Client: My target is a thioesterase from Spirochaetota, possibly just one domain of it.

Target sequence: MKKIKTEIRVRFGECDYYQHVNNTVYMTYINIGLSDYLRSIWKDLKNLPYQIHIVHVGIDFKASATFDDTLIVETWVSKVGESSIHFQHTISNKETGVMIVEAKKICVLLDTKTGIKISVPEELRKEAA

Starting minibinder, 86 residues: SNYYRQLVEAVLALVDKVEASGGDEELQAQVRYHLGSAINLFASGKVFPWSEAEKAVLKEIIKLYKEEDYRKAAEILKDLVDKKLN

Where does it sit?

Consultant: Mainly against the target's stretch from Phe61 to Asp69 and its Glu95 to Val98 loop, near Gln19 and His20. The binder presents its second and third helices and the loop between them. All structures and effects here are computed, not measured.

Client: Binder Lys66, on helix 3, hydrogen-bonds to the backbone of target Thr96 and packs against Gly97. Is Lys66His an upgrade?

Consultant: Yes, a predicted upgrade, and it becomes the working design. Histidine keeps both contacts, while binder Ile39 now meets target Thr96 and binder Asn40 bonds to target Asn93. A compact ring may settle against this loop better than a flexible lysine.

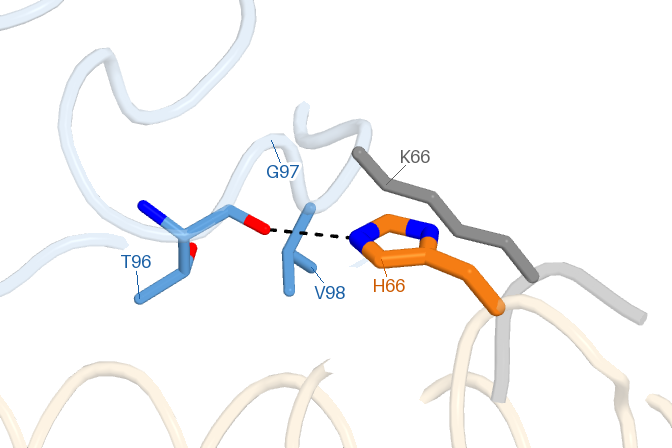
Lys66His beside target Thr96, Gly97 and Val98, with the old side chain gray, the new one orange and target residues blue. Only one of the repeated predictions is pictured each time, with dashes for its possible hydrogen bonds; some don't hold up in repeat predictions, and the text doesn't count them.

Client: Leu64, on helix 3, has no steady target contact. Would you expect Leu64Phe to loosen the hold?

Consultant: No, the predicted hold is unchanged. The ring finds no partner either, so leucine stays.

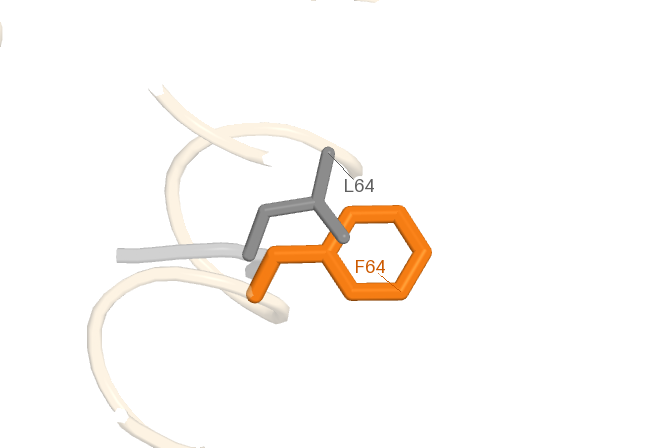
Leu64Phe, with no target residue close enough to draw.

Client: Ile39, on helix 2, rests against target Thr96. Ile39Phe: keep or toss?

Consultant: Toss; predicted binding worsens sharply. Phenylalanine still touches Thr96, so the contacts don't explain the loss. The ring may be too bulky here.

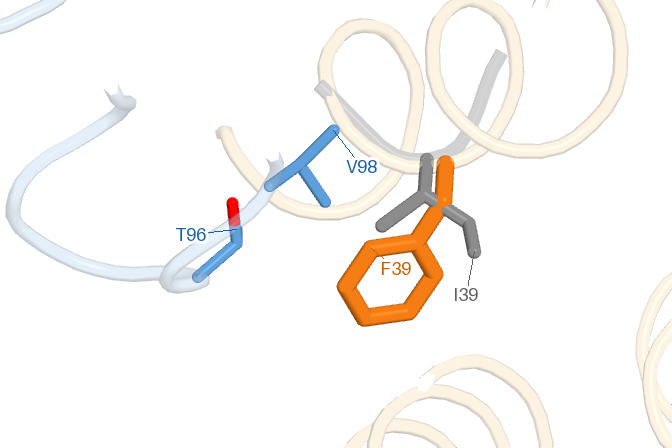
Ile39Phe near target Thr96 and Val98.

Client: Leu7, on helix 1, has no lasting contact, and Ala43, on helix 2, only grazes target Glu95 and Thr96. What happens with Leu7Lys/Ala43His?

Consultant: Predicted binding improves, and both join the working design. His43 packs against Glu95 and Thr96, while Lys7 just brushes target His20. Binder Ser37 trades one hydrogen bond to target Ser64 for packing. Histidine plausibly fills space that alanine leaves empty, but neither swap can take sole credit.

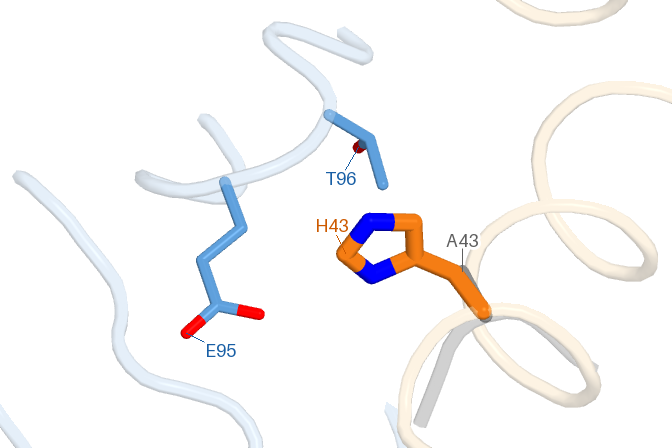
Ala43His beside target Glu95 and Thr96.

Client: Val57, on helix 3, doesn't engage the target. What's the verdict on Val57Thr?

Consultant: Indifferent: no real predicted change. Threonine stays out of contact, and a new hydrogen bond between binder Tyr3 and target His20 brings no evident gain. Valine remains.

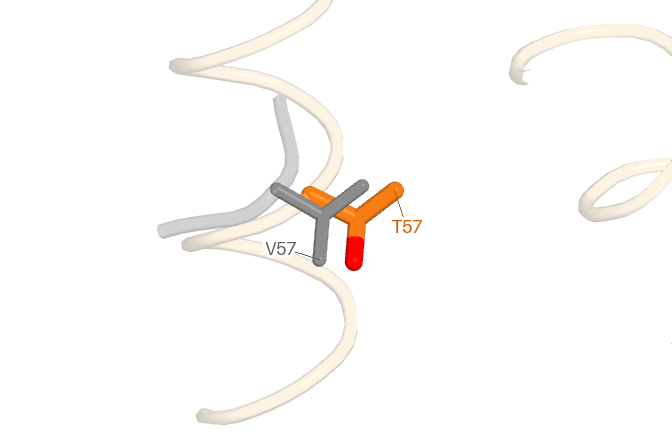
Val57Thr, with no target residue nearby.

Client: Tyr65, on helix 3, lies against target Val98. Is Tyr65Glu an upgrade?

Consultant: No, it's a large predicted downgrade. Glutamate hardly reaches Val98, and binder Lys46 stops packing against target Phe67. A charged group is probably a poor substitute for a ring covering a hydrophobic valine.

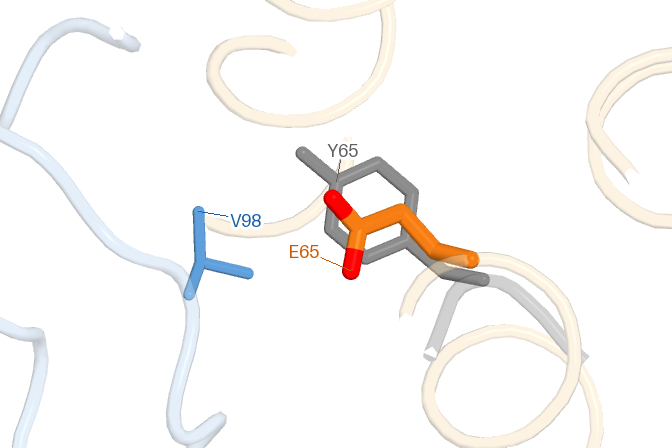
Tyr65Glu beside target Val98.

Client: Lys46, in the binder's loop, hydrogen-bonds to the backbone of target Phe67 and packs against Phe67 and Asp68. Would Lys46Thr loosen the hold?

Consultant: No, the modelled hold is about the same. Threonine still touches Phe67 and bonds to target Gln19 instead, while binder Leu41 loses target Thr66. The gains and losses may cancel. Lysine stays.

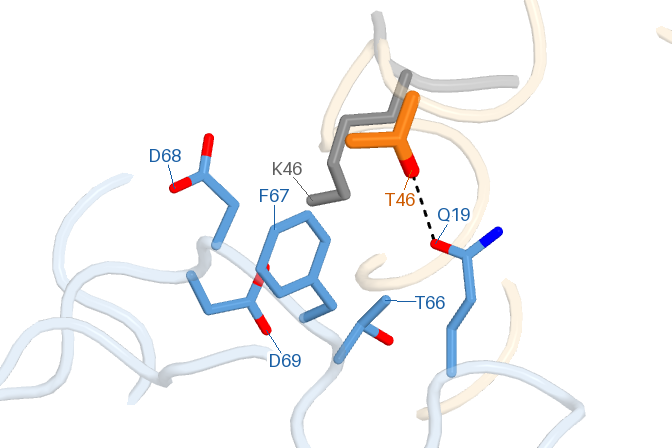
Lys46Thr near target Gln19, Phe67 and Asp68.

Client: Now pair that swap with one at Ala29, on helix 2, which has no steady contact. Ala29Ser/Lys46Thr: keep or toss?

Consultant: Either; predicted binding is unaffected, so neither is carried forward. Ser29 finds no partner, and Thr46 repeats the same exchange of contacts.

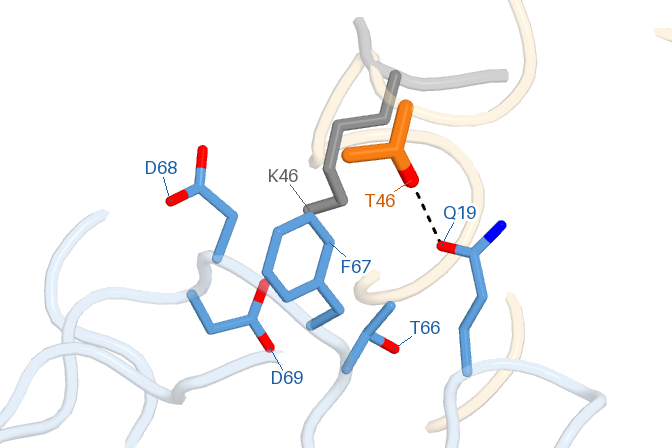
Lys46Thr, from the paired swap, near target Gln19, Phe67 and Asp68.

Client: Tyr33, on helix 2, spans target Phe61, Lys62 and Ala63. What happens if we go with Tyr33Ile?

Consultant: Predicted binding gets much weaker. Isoleucine reaches only Lys62, and binder Lys46 trades its backbone bond for a salt bridge with target Asp68. A short, branched side chain apparently cannot cover the same surface as a broad, flat ring.

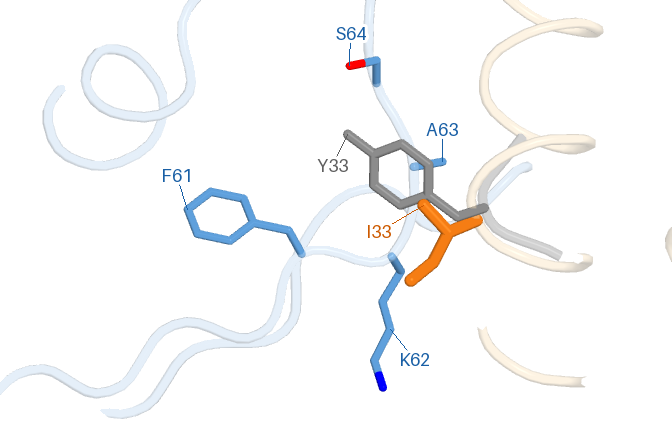
Tyr33Ile beside target Phe61, Lys62 and Ala63.

Client: Ala73, on helix 4, makes no regular target contact. What's the verdict on Ala73Ser?

Consultant: Indifferent, by prediction. The added hydroxyl has nothing on the target to bond with, and alanine stays.

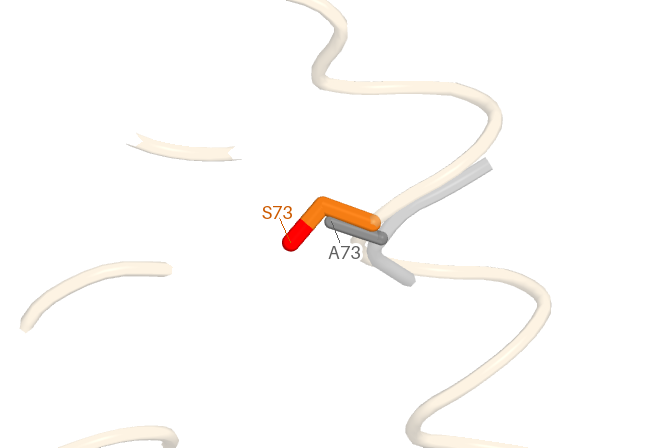
Ala73Ser, with no target residue in range.

Client: Tyr70, also on helix 4, is off the interface too. Is Tyr70Phe an upgrade?

Consultant: No, it's a predicted sideways move, and tyrosine stays. Phenylalanine makes no steady contact. Binder Lys7 gains a hydrogen bond to target His20, again without apparent benefit from reaching that residue.

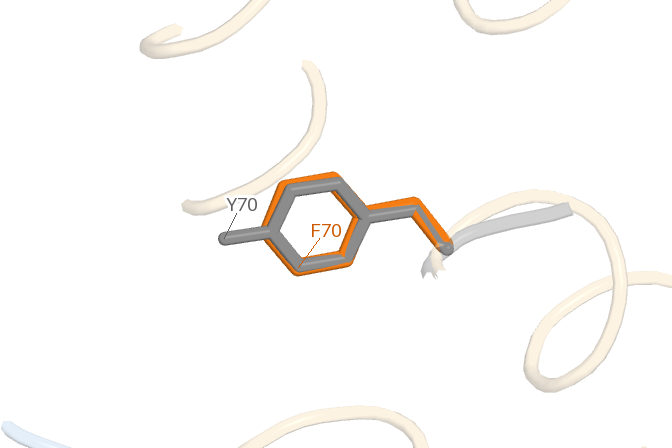
Tyr70Phe, with no target residue close by.

Client: Ser37, on helix 2, packs against target Ser64 and hydrogen-bonds to its backbone, while Ile39 leans on target Thr96. Would Ser37Leu/Ile39Thr loosen the hold?

Consultant: Yes, the predicted hold loosens. Leu37 touches target His20 and Ser64, and Thr39 touches Thr96 and Val98, but the backbone bond disappears, as does binder Lys46's packing against target Phe67. Leucine's side chain cannot hydrogen-bond, which may matter, though this step can't separate the two swaps.

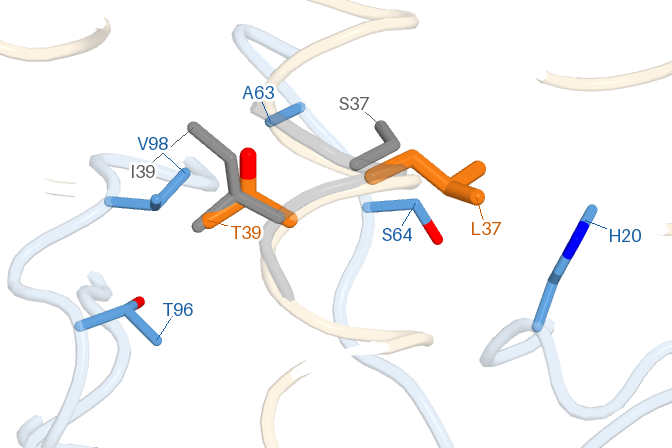
Ser37Leu/Ile39Thr near target His20, Ser64, Thr96 and Val98.

Client: Val18, on helix 1, has no stable contact with the target. Val18Leu: keep or toss?

Consultant: Either; computed binding is unaffected. The longer side chain still doesn't engage the target, so valine remains.

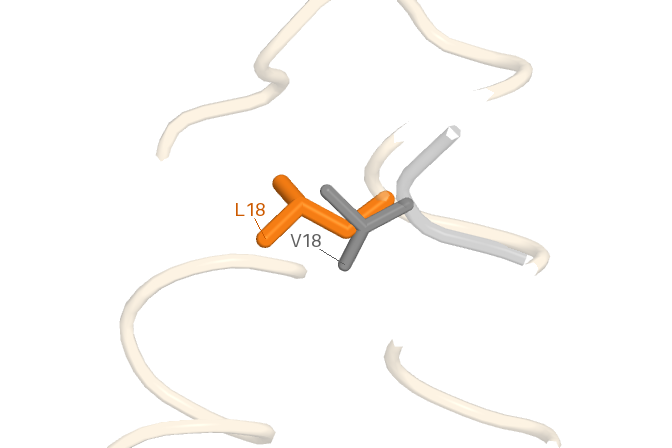
Val18Leu, with no target residue near enough to show.

Client: Asn40, on helix 2, hydrogen-bonds to target Asn93, Thr96 and the Ser64 backbone, and packs against Asn93 and Val98. What happens with Asn40Tyr?

Consultant: Predicted binding gets far weaker, and the binder can't be placed reliably enough to describe new contacts. Asparagine's small amide both donates and accepts hydrogen bonds, linking the two target segments. Tyrosine probably neither fits that space nor reproduces those bonds.

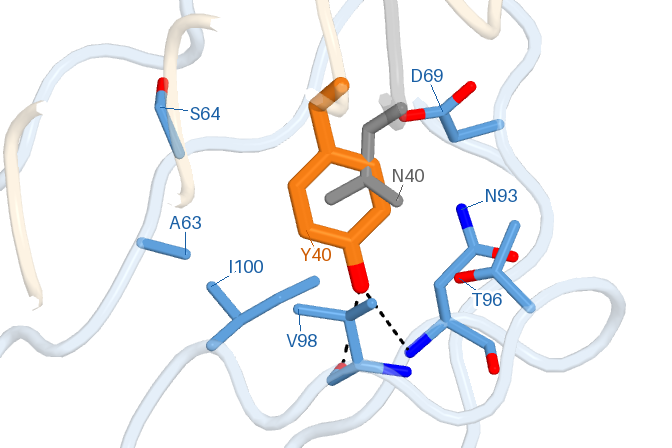
Asn40Tyr near target Ser64, Asn93, Thr96 and Val98.

Client: Neither Gln28, on helix 2, nor Leu64 has a steady target contact. What's the verdict on Gln28Leu/Leu64Phe?

Consultant: Indifferent: no real predicted change, and neither is adopted. Both stay out of contact. Binder Lys46 exchanges its backbone bond for a salt bridge with target Asp68, and binder Leu41 loses target Thr66, apparently at little cost.

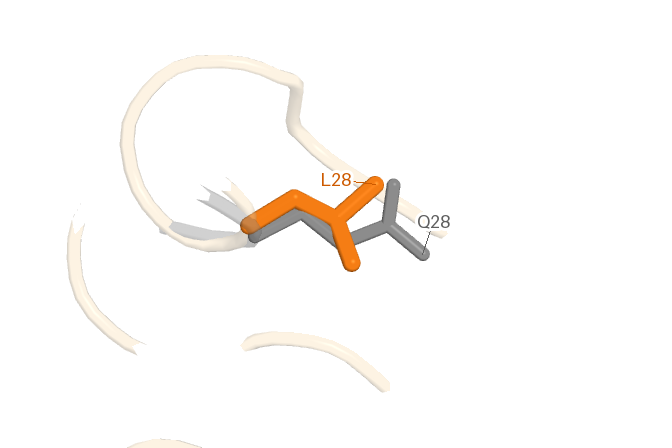
Gln28Leu, with no target residue within view.

Client: Gly36, on helix 2, skims target Ala63 and Val98, and Tyr65 covers Val98. Is Gly36Ala/Tyr65Trp an upgrade?

Consultant: No, it's a steep predicted downgrade, with no trustworthy placement of the binder. Both swaps add bulk near Val98, so crowding is plausible, but either or both could be responsible.

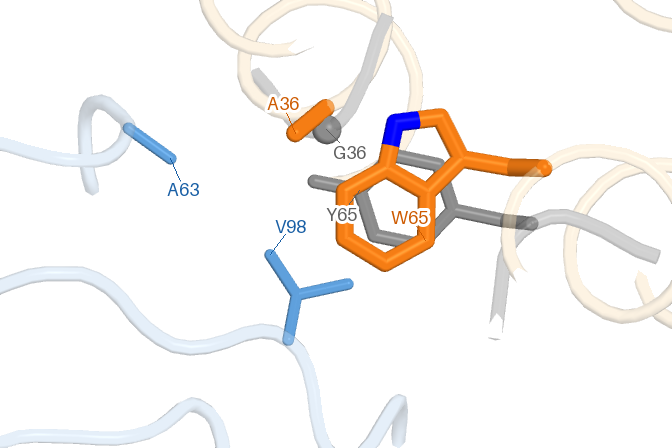
Gly36Ala/Tyr65Trp near target Ala63 and Val98.

Client: His43 packs against target Glu95 and Thr96, while His66 bonds to the Thr96 backbone and touches Gly97. Would His43Ala/His66Arg loosen the hold?

Consultant: Yes, the predicted hold loosens greatly. Alanine only grazes its partners, and arginine keeps the bond but loses Gly97. Binder Leu41 and Lys46 also lose packing, though binder Ser37 regains a bond to target Ser64. Thinner coverage of the Thr96 loop is a likely cause, but the swaps' shares are unknown.

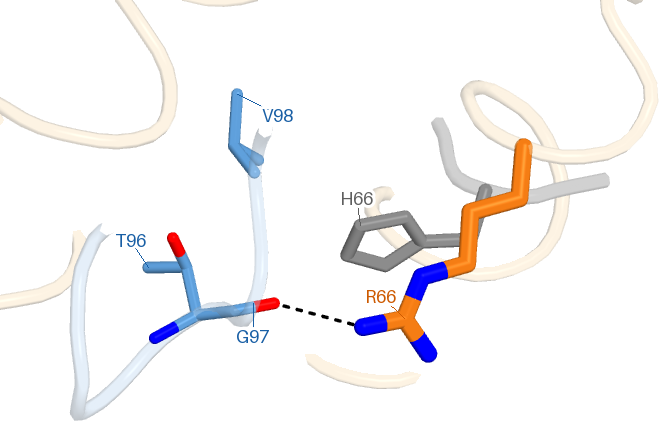
His66Arg beside target Thr96, Gly97 and Val98.

Client: Back to Ser37, which nestles against target Ser64 and bonds to its backbone. Ser37Asp: keep or toss?

Consultant: Toss; predicted binding worsens badly. Aspartate bonds to Ser64 but loses the backbone bond and the packing, and binder Leu41 loses target Thr66. Like leucine, it is larger than serine and lacks its hydroxyl, suggesting a need for a small hydrogen-bond donor.

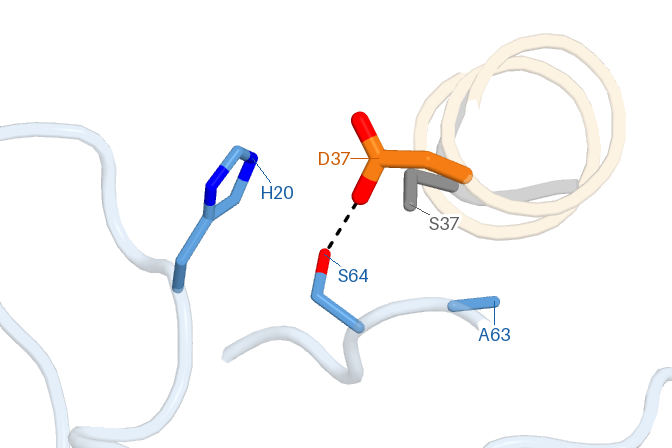
Ser37Asp near target His20, Ala63 and Ser64.

Client: Lys46 still has its backbone bond to target Phe67 and its packing against Phe67 and Asp68. What happens with Lys46His?

Consultant: Nothing really; predicted binding is roughly unchanged, and lysine stays. Histidine packs against both residues and bonds to Asp68 instead, while binder Leu41 again loses target Thr66. This loop position seems to accept several polar arrangements.

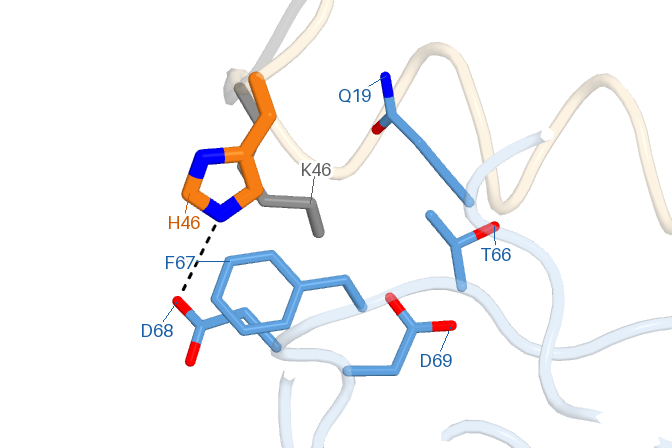
Lys46His near target Phe67 and Asp68.

Client: Which design comes out best?

Consultant: The one carrying Leu7Lys/Ala43His/Lys66His. It has a confidently modelled interface and is predicted to bind far better than the start.

Its sequence: SNYYRQKVEAVLALVDKVEASGGDEELQAQVRYHLGSAINLFHSGKVFPWSEAEKAVLKEIIKLYHEEDYRKAAEILKDLVDKKLN

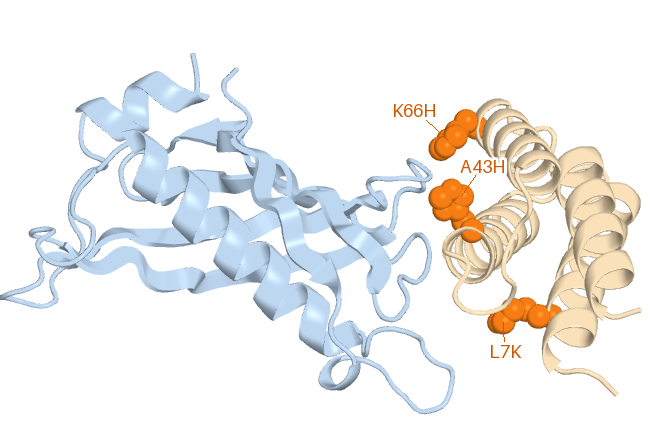
The final complex, with the target pale blue, the binder pale orange and the side chains that differ from the start as orange spheres.

Client: So what does this target want from a binder?

Consultant: The predictions favor a close fit to two neighboring target segments. Along the first, they favor a broad ring at binder position 33 over target Phe61 to Ala63, and a small hydroxyl at 37 against the Ser64 backbone. Binder Asn40 bridges to the second with its compact amide.

Around the target's Glu95 to Val98 loop, they favor isoleucine over phenylalanine at binder position 39, tyrosine at 65, and histidine at 66 and probably 43, whose effect is never isolated. Binder Ile62 adds packing against target Thr96. Position 46 accepts lysine, threonine or histidine, and the swaps away from the interface offer no predicted gain.

They argue against bulky rings at binder positions 39 and 40, acidic side chains at 37 and 65, replacing the ring at 33 with a shorter branched group, and enlarging 36 and 65 together.